The target is an Inovirus-type Gp2 protein from Enterobacterales, or possibly one domain of it.

Target sequence: MLINYPDESYNSSYLTIIHNVINDAINSLSRIIAIRVDLRFPYSSNDIPSNNKVMTRFIESFKAKLISDTRRKEKTWGRRLNNPLHYVWVREYGERNKQKHYHLLLLLNKDIYYTLGRYNESDNSLSSIIQSAWCSALNINYPANASLVHFTEHGKYYLDRNSPSFKQDVDSLLTRVKYLAKHHTKDYNDAYRSIGYSR

The site spans several strands and their neighboring loops and helices. The target's strands contribute D38, R40, H150 and F151, its loops add Y43, R96, L116 and E153, and its helices supply S147, L148 and R176. Charged and nonpolar side chains therefore share the surface.

The starting design is a 78-residue minibinder: SLRAALERKLARRGLTLNDLRKADPAGAERMERRIDELEATDLDAGDKLDALADAVFDEGSEAERQFVLRAFAFDPER

Computed backbone of the complex, before any changes:
Amino acid sequence: MLINYPDESYNSSYLTIIHNVINDAINSLSRIIAIRVDLRFPYSSNDIPSNNKVMTRFIESFKAKLISDTRRKEKTWGRRLNNPLHYVWVREYGERNKQKHYHLLLLLNKDIYYTLGRYNESDNSLSSIIQSAWCSALNINYPANASLVHFTEHGKYYLDRNSPSFKQDVDSLLTRVKYLAKHHTKDYNDAYRSIGYSR
Amino acid sequence: SLRAALERKLARRGLTLNDLRKADPAGAERMERRIDELEATDLDAGDKLDALADAVFDEGSEAERQFVLRAFAFDPER
């Protein structure tokens, strides 16, 4: 069912899902890092599958890596850590060539992940966990293909329930991510869903 | 502006648009057209950069994709 929408029109169900995922994160965490990530395919992958199995593999790999990273940090920091994964992804098409790509929003505990980069070294950064999970989902080499994971401009947001700017920060995040719900970048006639999210 | 933001991002990597032009003159011309089209939109410069990257990955040549991969590579020191 192909529907022509105005440039600024949004899918209200997708907006509701995005709101609910953000609210779930706010209810489970006092301080949040929210990260916008674009997940891309290598040039040689001209026959990108129509299904979303790659996203299932990515989420499974990412969850496993987060569990491993949590255990390591609990040992080093000497305390229990709450590291839930909140996410929403959408599948989009390029307007000219109909290529598929994925936009992802991650919400994680800011007390565990302050930044995308490293504090000291090598394989423990949040960025490397995301990059290696994507390469694993594609069954390609990491770190050689790490740049297929694109961290968007203005792609980090911080929420703190105790901040006087909390409401403004939530509104800013919602404004920045509402484009994930735009109709004109989705193919609703595909046999597979254009959105996935954490429950 | 998108051009200024892109040139800053390239400079941090030791790159210019001329590097793309040497590797793929037609691709550099397409990149210039994409920049001009995005500059005409109401998006802020950061969103324009993201839209440029999307267009290149979805529609660009291998040389254009490699150029954007180098320019937009995550820097954990930043």

It meets the target mainly through helices 4 and 5 and the loop that follows them. Each variant is made from, and compared with, the best design so far, called the working design. Every structure and binding outcome here comes from computation, with no laboratory measurement behind it.

## Variant 1: G46D/D47G/D50L

G46D/D47G/D50L against the working design gives a large predicted advantage to the working design. All three mutations sit in binder helix 4. G46 only grazes the target, but D47 forms a salt bridge with target R176, and D50 hydrogen-bonds to target H150 and the backbone of E153.

Glycine and leucine side chains cannot make those bonds, which may explain why the variant has no reliable modelled pose. The individual effects cannot be separated, and none of the mutations is kept.

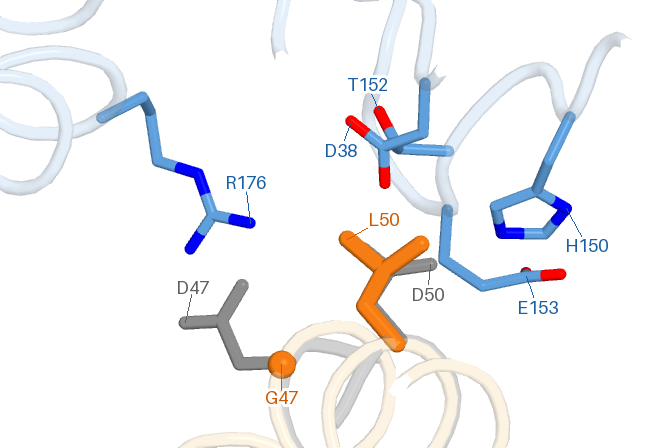
D50L and D47G overlaid on the earlier pose near target H150, E153 and R176, with old side chains in gray, new ones in orange and target residues in blue. The close-ups each come from a single predicted structure, whose polar contacts are dashed; the discussion ignores those that don't recur across predictions.

## Variant 2: R65Q/R78Q

As for R65Q/R78Q, this binder is predicted to hold the target much more tightly. In helix 5, binder R65 lies against target Y43 and hydrogen-bonds to the backbone of target F41. The shorter, neutral Q65 keeps only the Y43 packing. Binder position 78, in the last loop, has no lasting contact either way.

The contacts do not explain the gain, and either mutation could be responsible. Both enter the working design.

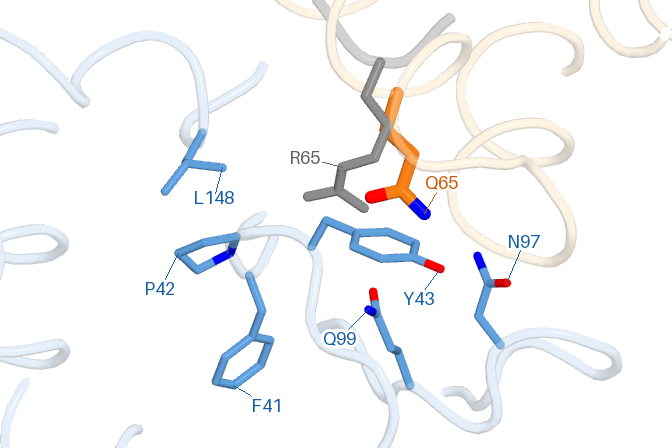
R65Q beside target F41, P42 and Y43.

## Variant 3: S61W/F74M

The predicted consequence of S61W/F74M is greatly weakened binding. Both are binder loop positions: S61 brushes target Y43, while F74 nestles against target L116, S127 and F151.

The variant cannot be placed with confidence. Flexible methionine may be a poor substitute for a flat ring, or tryptophan may crowd target Y43. The pair is dropped.

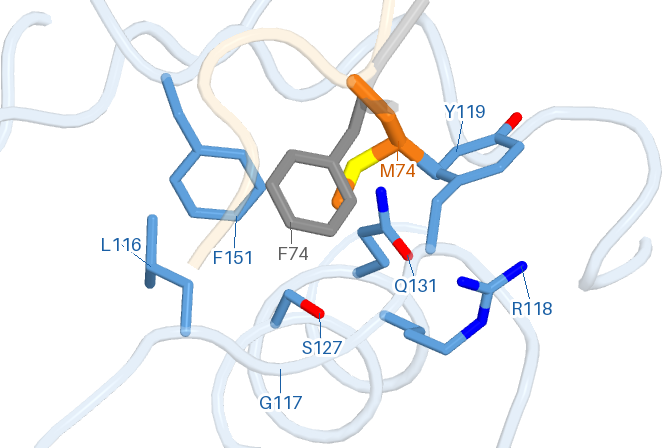
F74M among target L116, G117, S127 and F151.

## Variant 4: D44Q/F57T

In the D44Q/F57T variant, the modelled interaction is much weaker. Binder D44, in a loop, hardly reaches target H154, whereas F57 in helix 4 rests on target R40.

An aromatic ring offers arginine a broad face that threonine lacks. That loss is a plausible reason why no dependable pose emerges, although D44Q may contribute. The working design stays as it is.

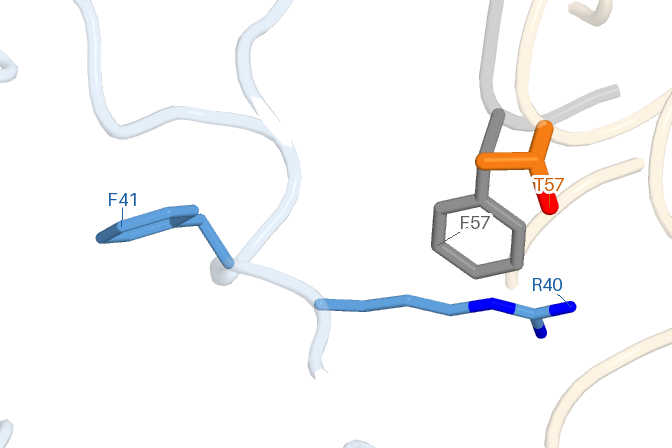
F57T next to target R40 and F41.

## Variant 5: F57Y

The effect of F57Y on predicted binding is positive. Tyrosine preserves this helix 4 position's packing on target R40 and adds a hydrogen bond to the backbone of target F41.

As the only mutation, it gets the credit. The likely reason is that it leaves the ring intact while offering a hydroxyl to a nearby polar group. Y57 is carried forward.

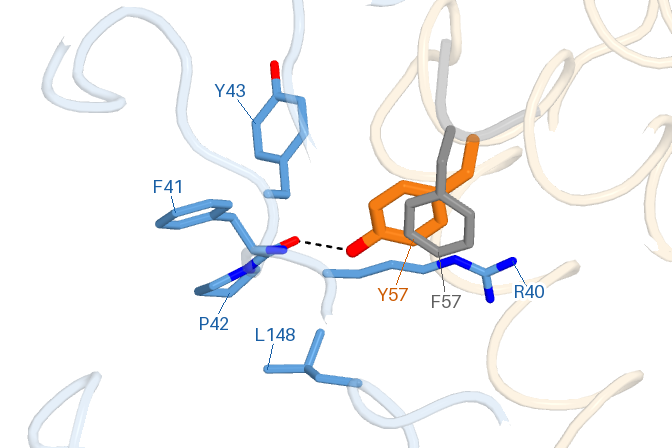
F57Y with target R40, F41 and Y43.

## Variant 6: D50E/E62F/L69H

With D50E/E62F/L69H in place, the binder is predicted to fall far short of the working design. Binder D50 hydrogen-bonds to target H150 and the E153 backbone, despite the like charge on E153. In binder helix 5, E62 leans on target Y43, and L69 on target S147 and L148.

Glutamate keeps aspartate's charge, but its extra carbon could misalign those bonds, and the new rings may fit poorly. Without a credible pose the cause stays open, and all three are discarded.

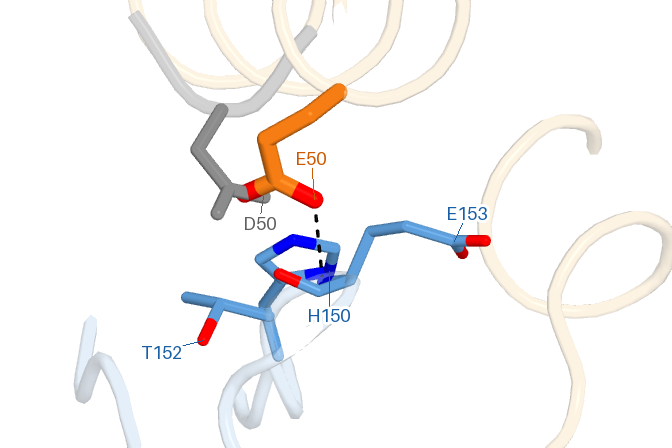
D50E near target H150, T152 and E153.

## Variant 7: R34N/E62V/P76E

Comparing R34N/E62V/P76E with the working design, the prediction strongly favors the working design. Binder R34 in helix 3 pairs with target E95, binder E62 contacts target Y43, and binder P76 in the last loop skims target R118.

The variant's placement is uncertain. Asparagine cannot form the salt bridge, valine suits helices poorly, and removing proline may loosen the loop. Any of these could matter, and none is adopted.

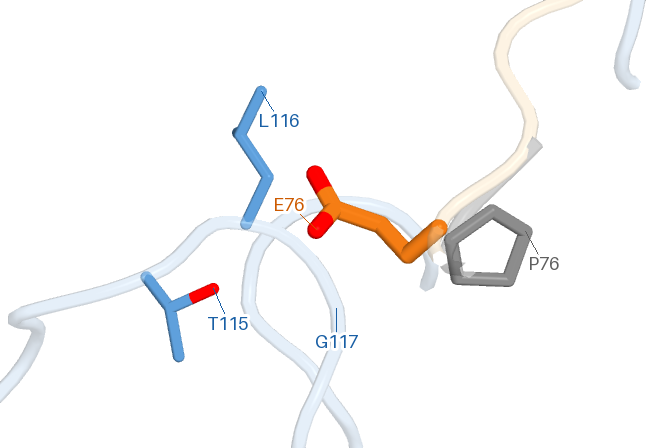
P76E overlaid on the earlier pose near target T115, L116 and G117.

## Variant 8: L69Q

Given L69Q alone, the binder is expected to hold the target much more loosely. Leucine in helix 5 packs against target S147 and L148, while glutamine makes only glancing contact.

New hydrogen bonds appear elsewhere, from binder D44 to target H154 and from the binder's Y57 backbone to target N97. In this pose and sequence, they apparently do not make up for the lost packing. The working design keeps L69.

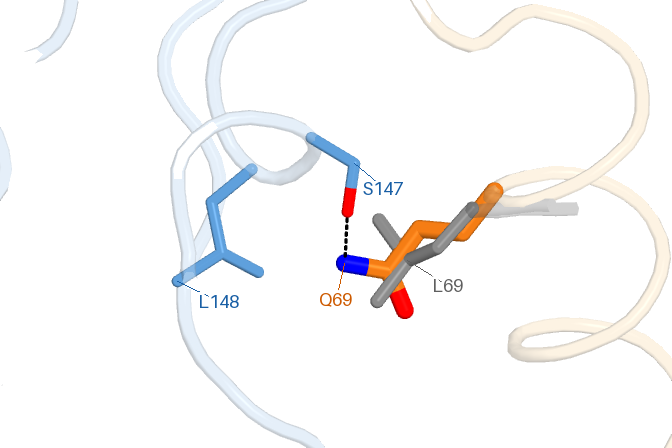
L69Q beside target S147 and L148.

## Variant 9: Y57L

Y57L results in sharply weakened predicted binding. It removes the helix 4 tyrosine that lies on target R40 and bonds to the backbone of target F41, and no convincing pose remains.

Leucine is hydrophobic and comfortable in helices, so those qualities seem insufficient here. With tyrosine ahead of phenylalanine and leucine far behind tyrosine, the position appears to need an aromatic ring. Y57 stays.

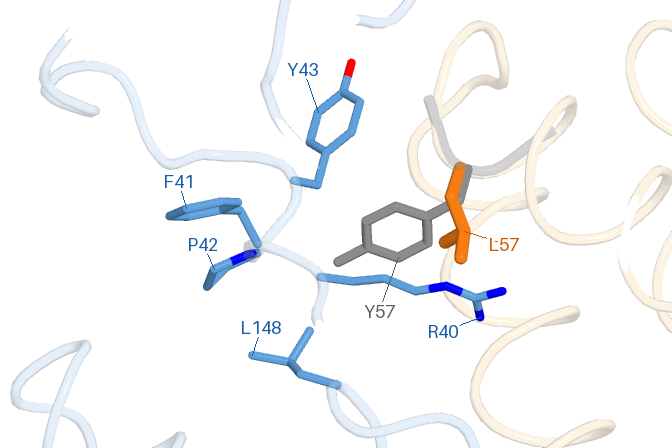
Y57L with target R40, F41 and Y43.

## Variant 10: D44N/D54G/F74N

In the D44N/D54G/F74N variant, the computed interaction is severely weakened. In the working design, binder loop residue D44 forms a salt bridge with target R176, and D54 in helix 4 forms one with target R40. Binder F74 covers target L116, G117, S127 and F151.

The mutations remove both charges and the ring, and put a flexible glycine in a helix. Any of these might account for the unresolved pose. The variant is set aside.

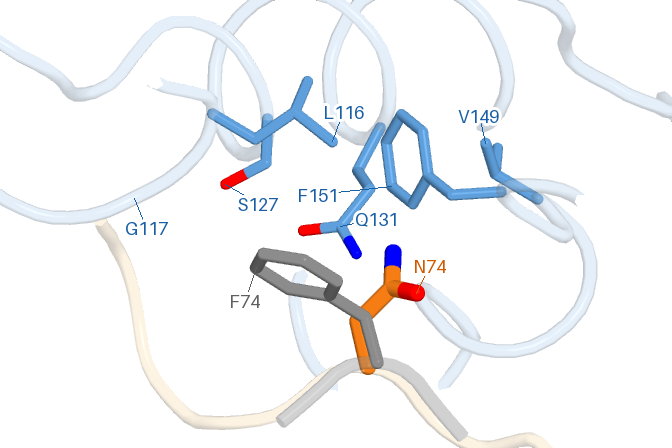
F74N overlaid on the earlier pose among target L116, G117, S127 and F151.

## Variant 11: D47R/D50Q/F72H

The effect of D47R/D50Q/F72H on predicted binding is strongly negative. D47R puts a positive charge where the binder had paired with target R176. D50Q alters the hydrogen-bond partner of target H150 and E153, and F72H, in helix 5, changes a ring resting on target H150.

Charge repulsion is a reasonable suspect, but there is no trustworthy pose to check, and the other mutations may share the blame. None is retained.

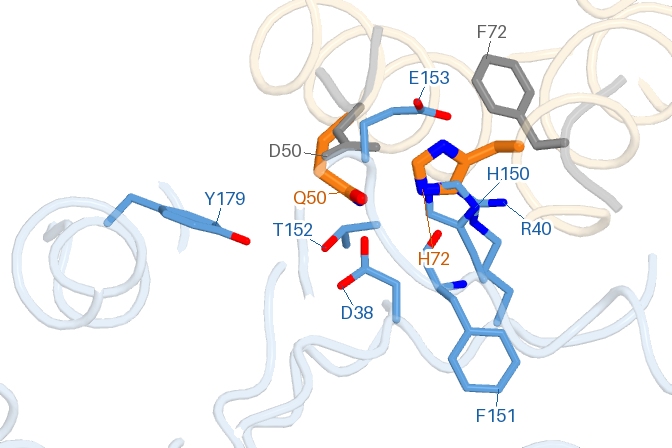
D50Q and F72H overlaid on the earlier pose near target H150, T152 and E153.

## Variant 12: R34L

With R34L in place, the binder roughly matches the working design in predicted binding. The salt bridge from helix 3 to target E95 disappears, and leucine finds no steady partner. Binder D58 also loses its packing on target G94.

The bridge seems dispensable, perhaps because water competes well for such charges. Its loss alone is thus unlikely to explain variant 7. With no clear gain, R34 stays.

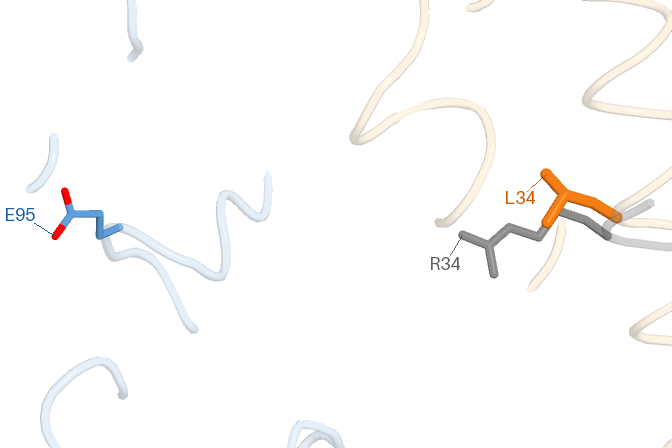
R34L near target E95.

## Variant 13: D42P/A53R/L69Q

D42P/A53R/L69Q against the working design gives the predicted advantage to the variant. In helix 4, binder A53 scarcely meets target R40, but R53 reaches a salt bridge with target D38 and packs against H150. Binder Q69 rests on target L148, and binder loop position 42 has no stable contact before or after.

The pose shifts. Binder D44 now packs and hydrogen-bonds with target H154, and the binder's Y57 backbone bonds to target N97. Hydrogen bonds from binder D50, Y57 and D58 to target H150, the F41 backbone and H101, respectively, are lost.

R53 is an appealing explanation, since target D38 otherwise faces the like charge of binder D54, but no variant isolates it. L69Q, costly alone, may be tolerated because it keeps some packing in this pose. All three are carried forward.

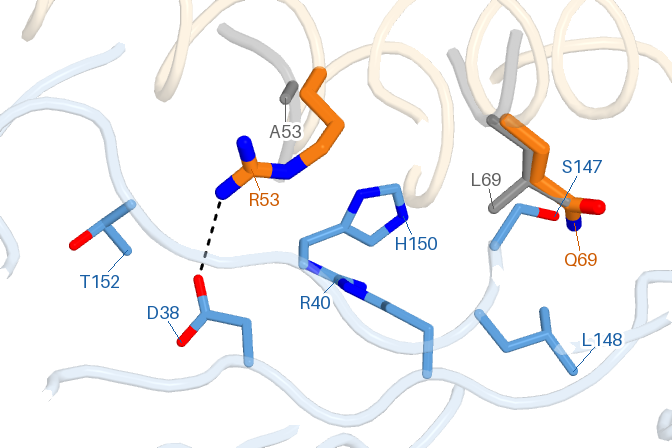
L69Q and A53R with target D38, R40, L148 and H150.

## Variant 14: E37R/A45V

Turning to E37R/A45V, the binder is predicted to grip the target more tightly. Neither position 37 in binder helix 3 nor position 45 in helix 4 makes a sustained target contact, before or after. Elsewhere, binder F74 gains packing against target G117.

An indirect effect on shape or overall charge is possible, but the contacts offer no direct explanation. Both mutations join the working design.

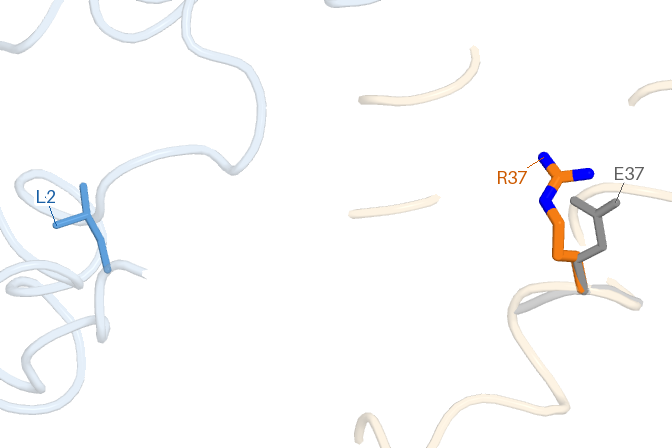
E37R shown with target L2.

## Variant 15: D44H/E59M/F74N

The expected consequence of D44H/E59M/F74N is a large loss of binding. Binder D44 hydrogen-bonds to target H154, binder E59 in helix 4 lies along target R96, and binder F74 sits on the patch around target L116 and F151.

The variant settles into no clear pose. Every variant replacing F74 has fared badly, which suggests the ring matters, though each also carries other mutations. These three are rejected.

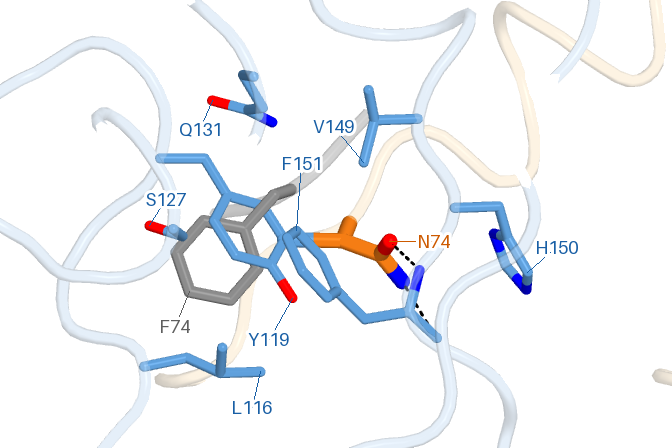
F74N among target L116, S127 and F151.

## Variant 16: L49N/E62I

In the L49N/E62I variant, the predicted interaction is far weaker. Binder L49 in helix 4 packs against target E153, and E62 in helix 5 against target Y43.

Even charged side chains have carbon stretches that can pack. Smaller, polar asparagine and branched isoleucine may fail to reproduce these fits, though the pose is too uncertain to tell. Neither is kept.

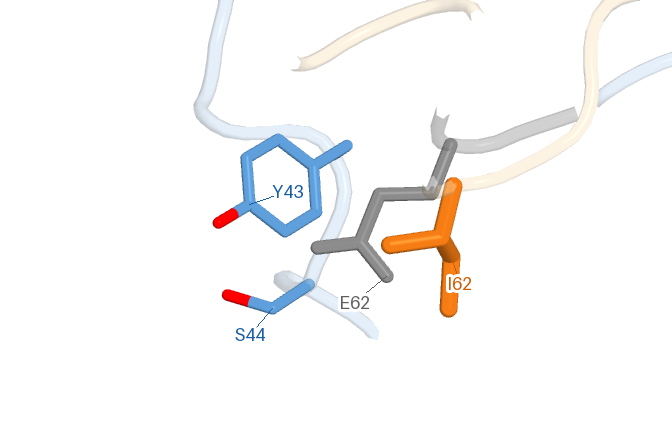
E62I beside target Y43 and S44.

## What the target wants

The best design overall carries E37R/D42P/A45V/A53R/F57Y/R65Q/L69Q/R78Q. Its interface is modelled with confidence, and its predicted binding is far better than the starting design's.

Final sequence: SLRAALERKLARRGLTLNDLRKADPAGAERMERRIDRLEATPLDVGDKLDALRDAVYDEGSEAEQQFVQRAFAFDPEQ

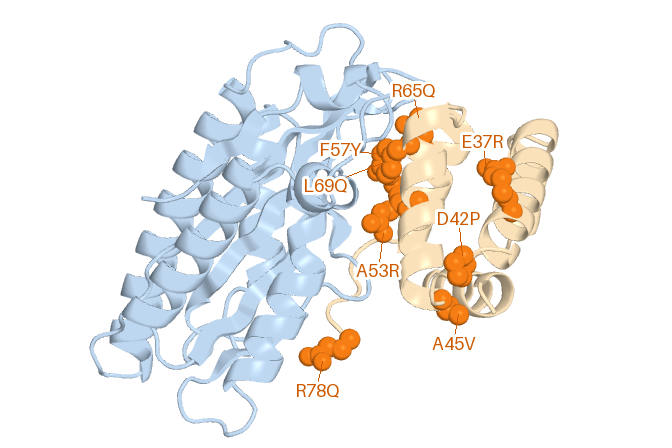
The whole final complex, with the target in pale blue, the binder in pale orange and side chains that differ from the start as orange spheres.

The predictions favor a binder whose helix 4 complements the target's charges: D47 opposite target R176, R53 opposite target D38, and D54 opposite target R40. Binder D50 and D58 add hydrogen bonds to the target backbone, at E153 and along E95 to N97 respectively. The clearest preference is an aromatic ring at binder position 57, ideally tyrosine, which ends up packing on target R40 and H150 and hydrogen-bonding to H150.

Around that helix, the favored design keeps L49 against target E153, E62 and Q65 against target Y43, and F74 on the patch around target L116 and F151, although the evidence comes from combined mutations. Binder position 69 depends on context: leucine is preferred in the earlier pose, while the final glutamine hydrogen-bonds to target S147.

The predictions argue against losing the ring at binder position 57 or introducing Q69 alone. More tentatively, they discourage replacing the binder's F74 or L49, or disturbing its acidic side chains at 44, 47, 50, 54 and 62.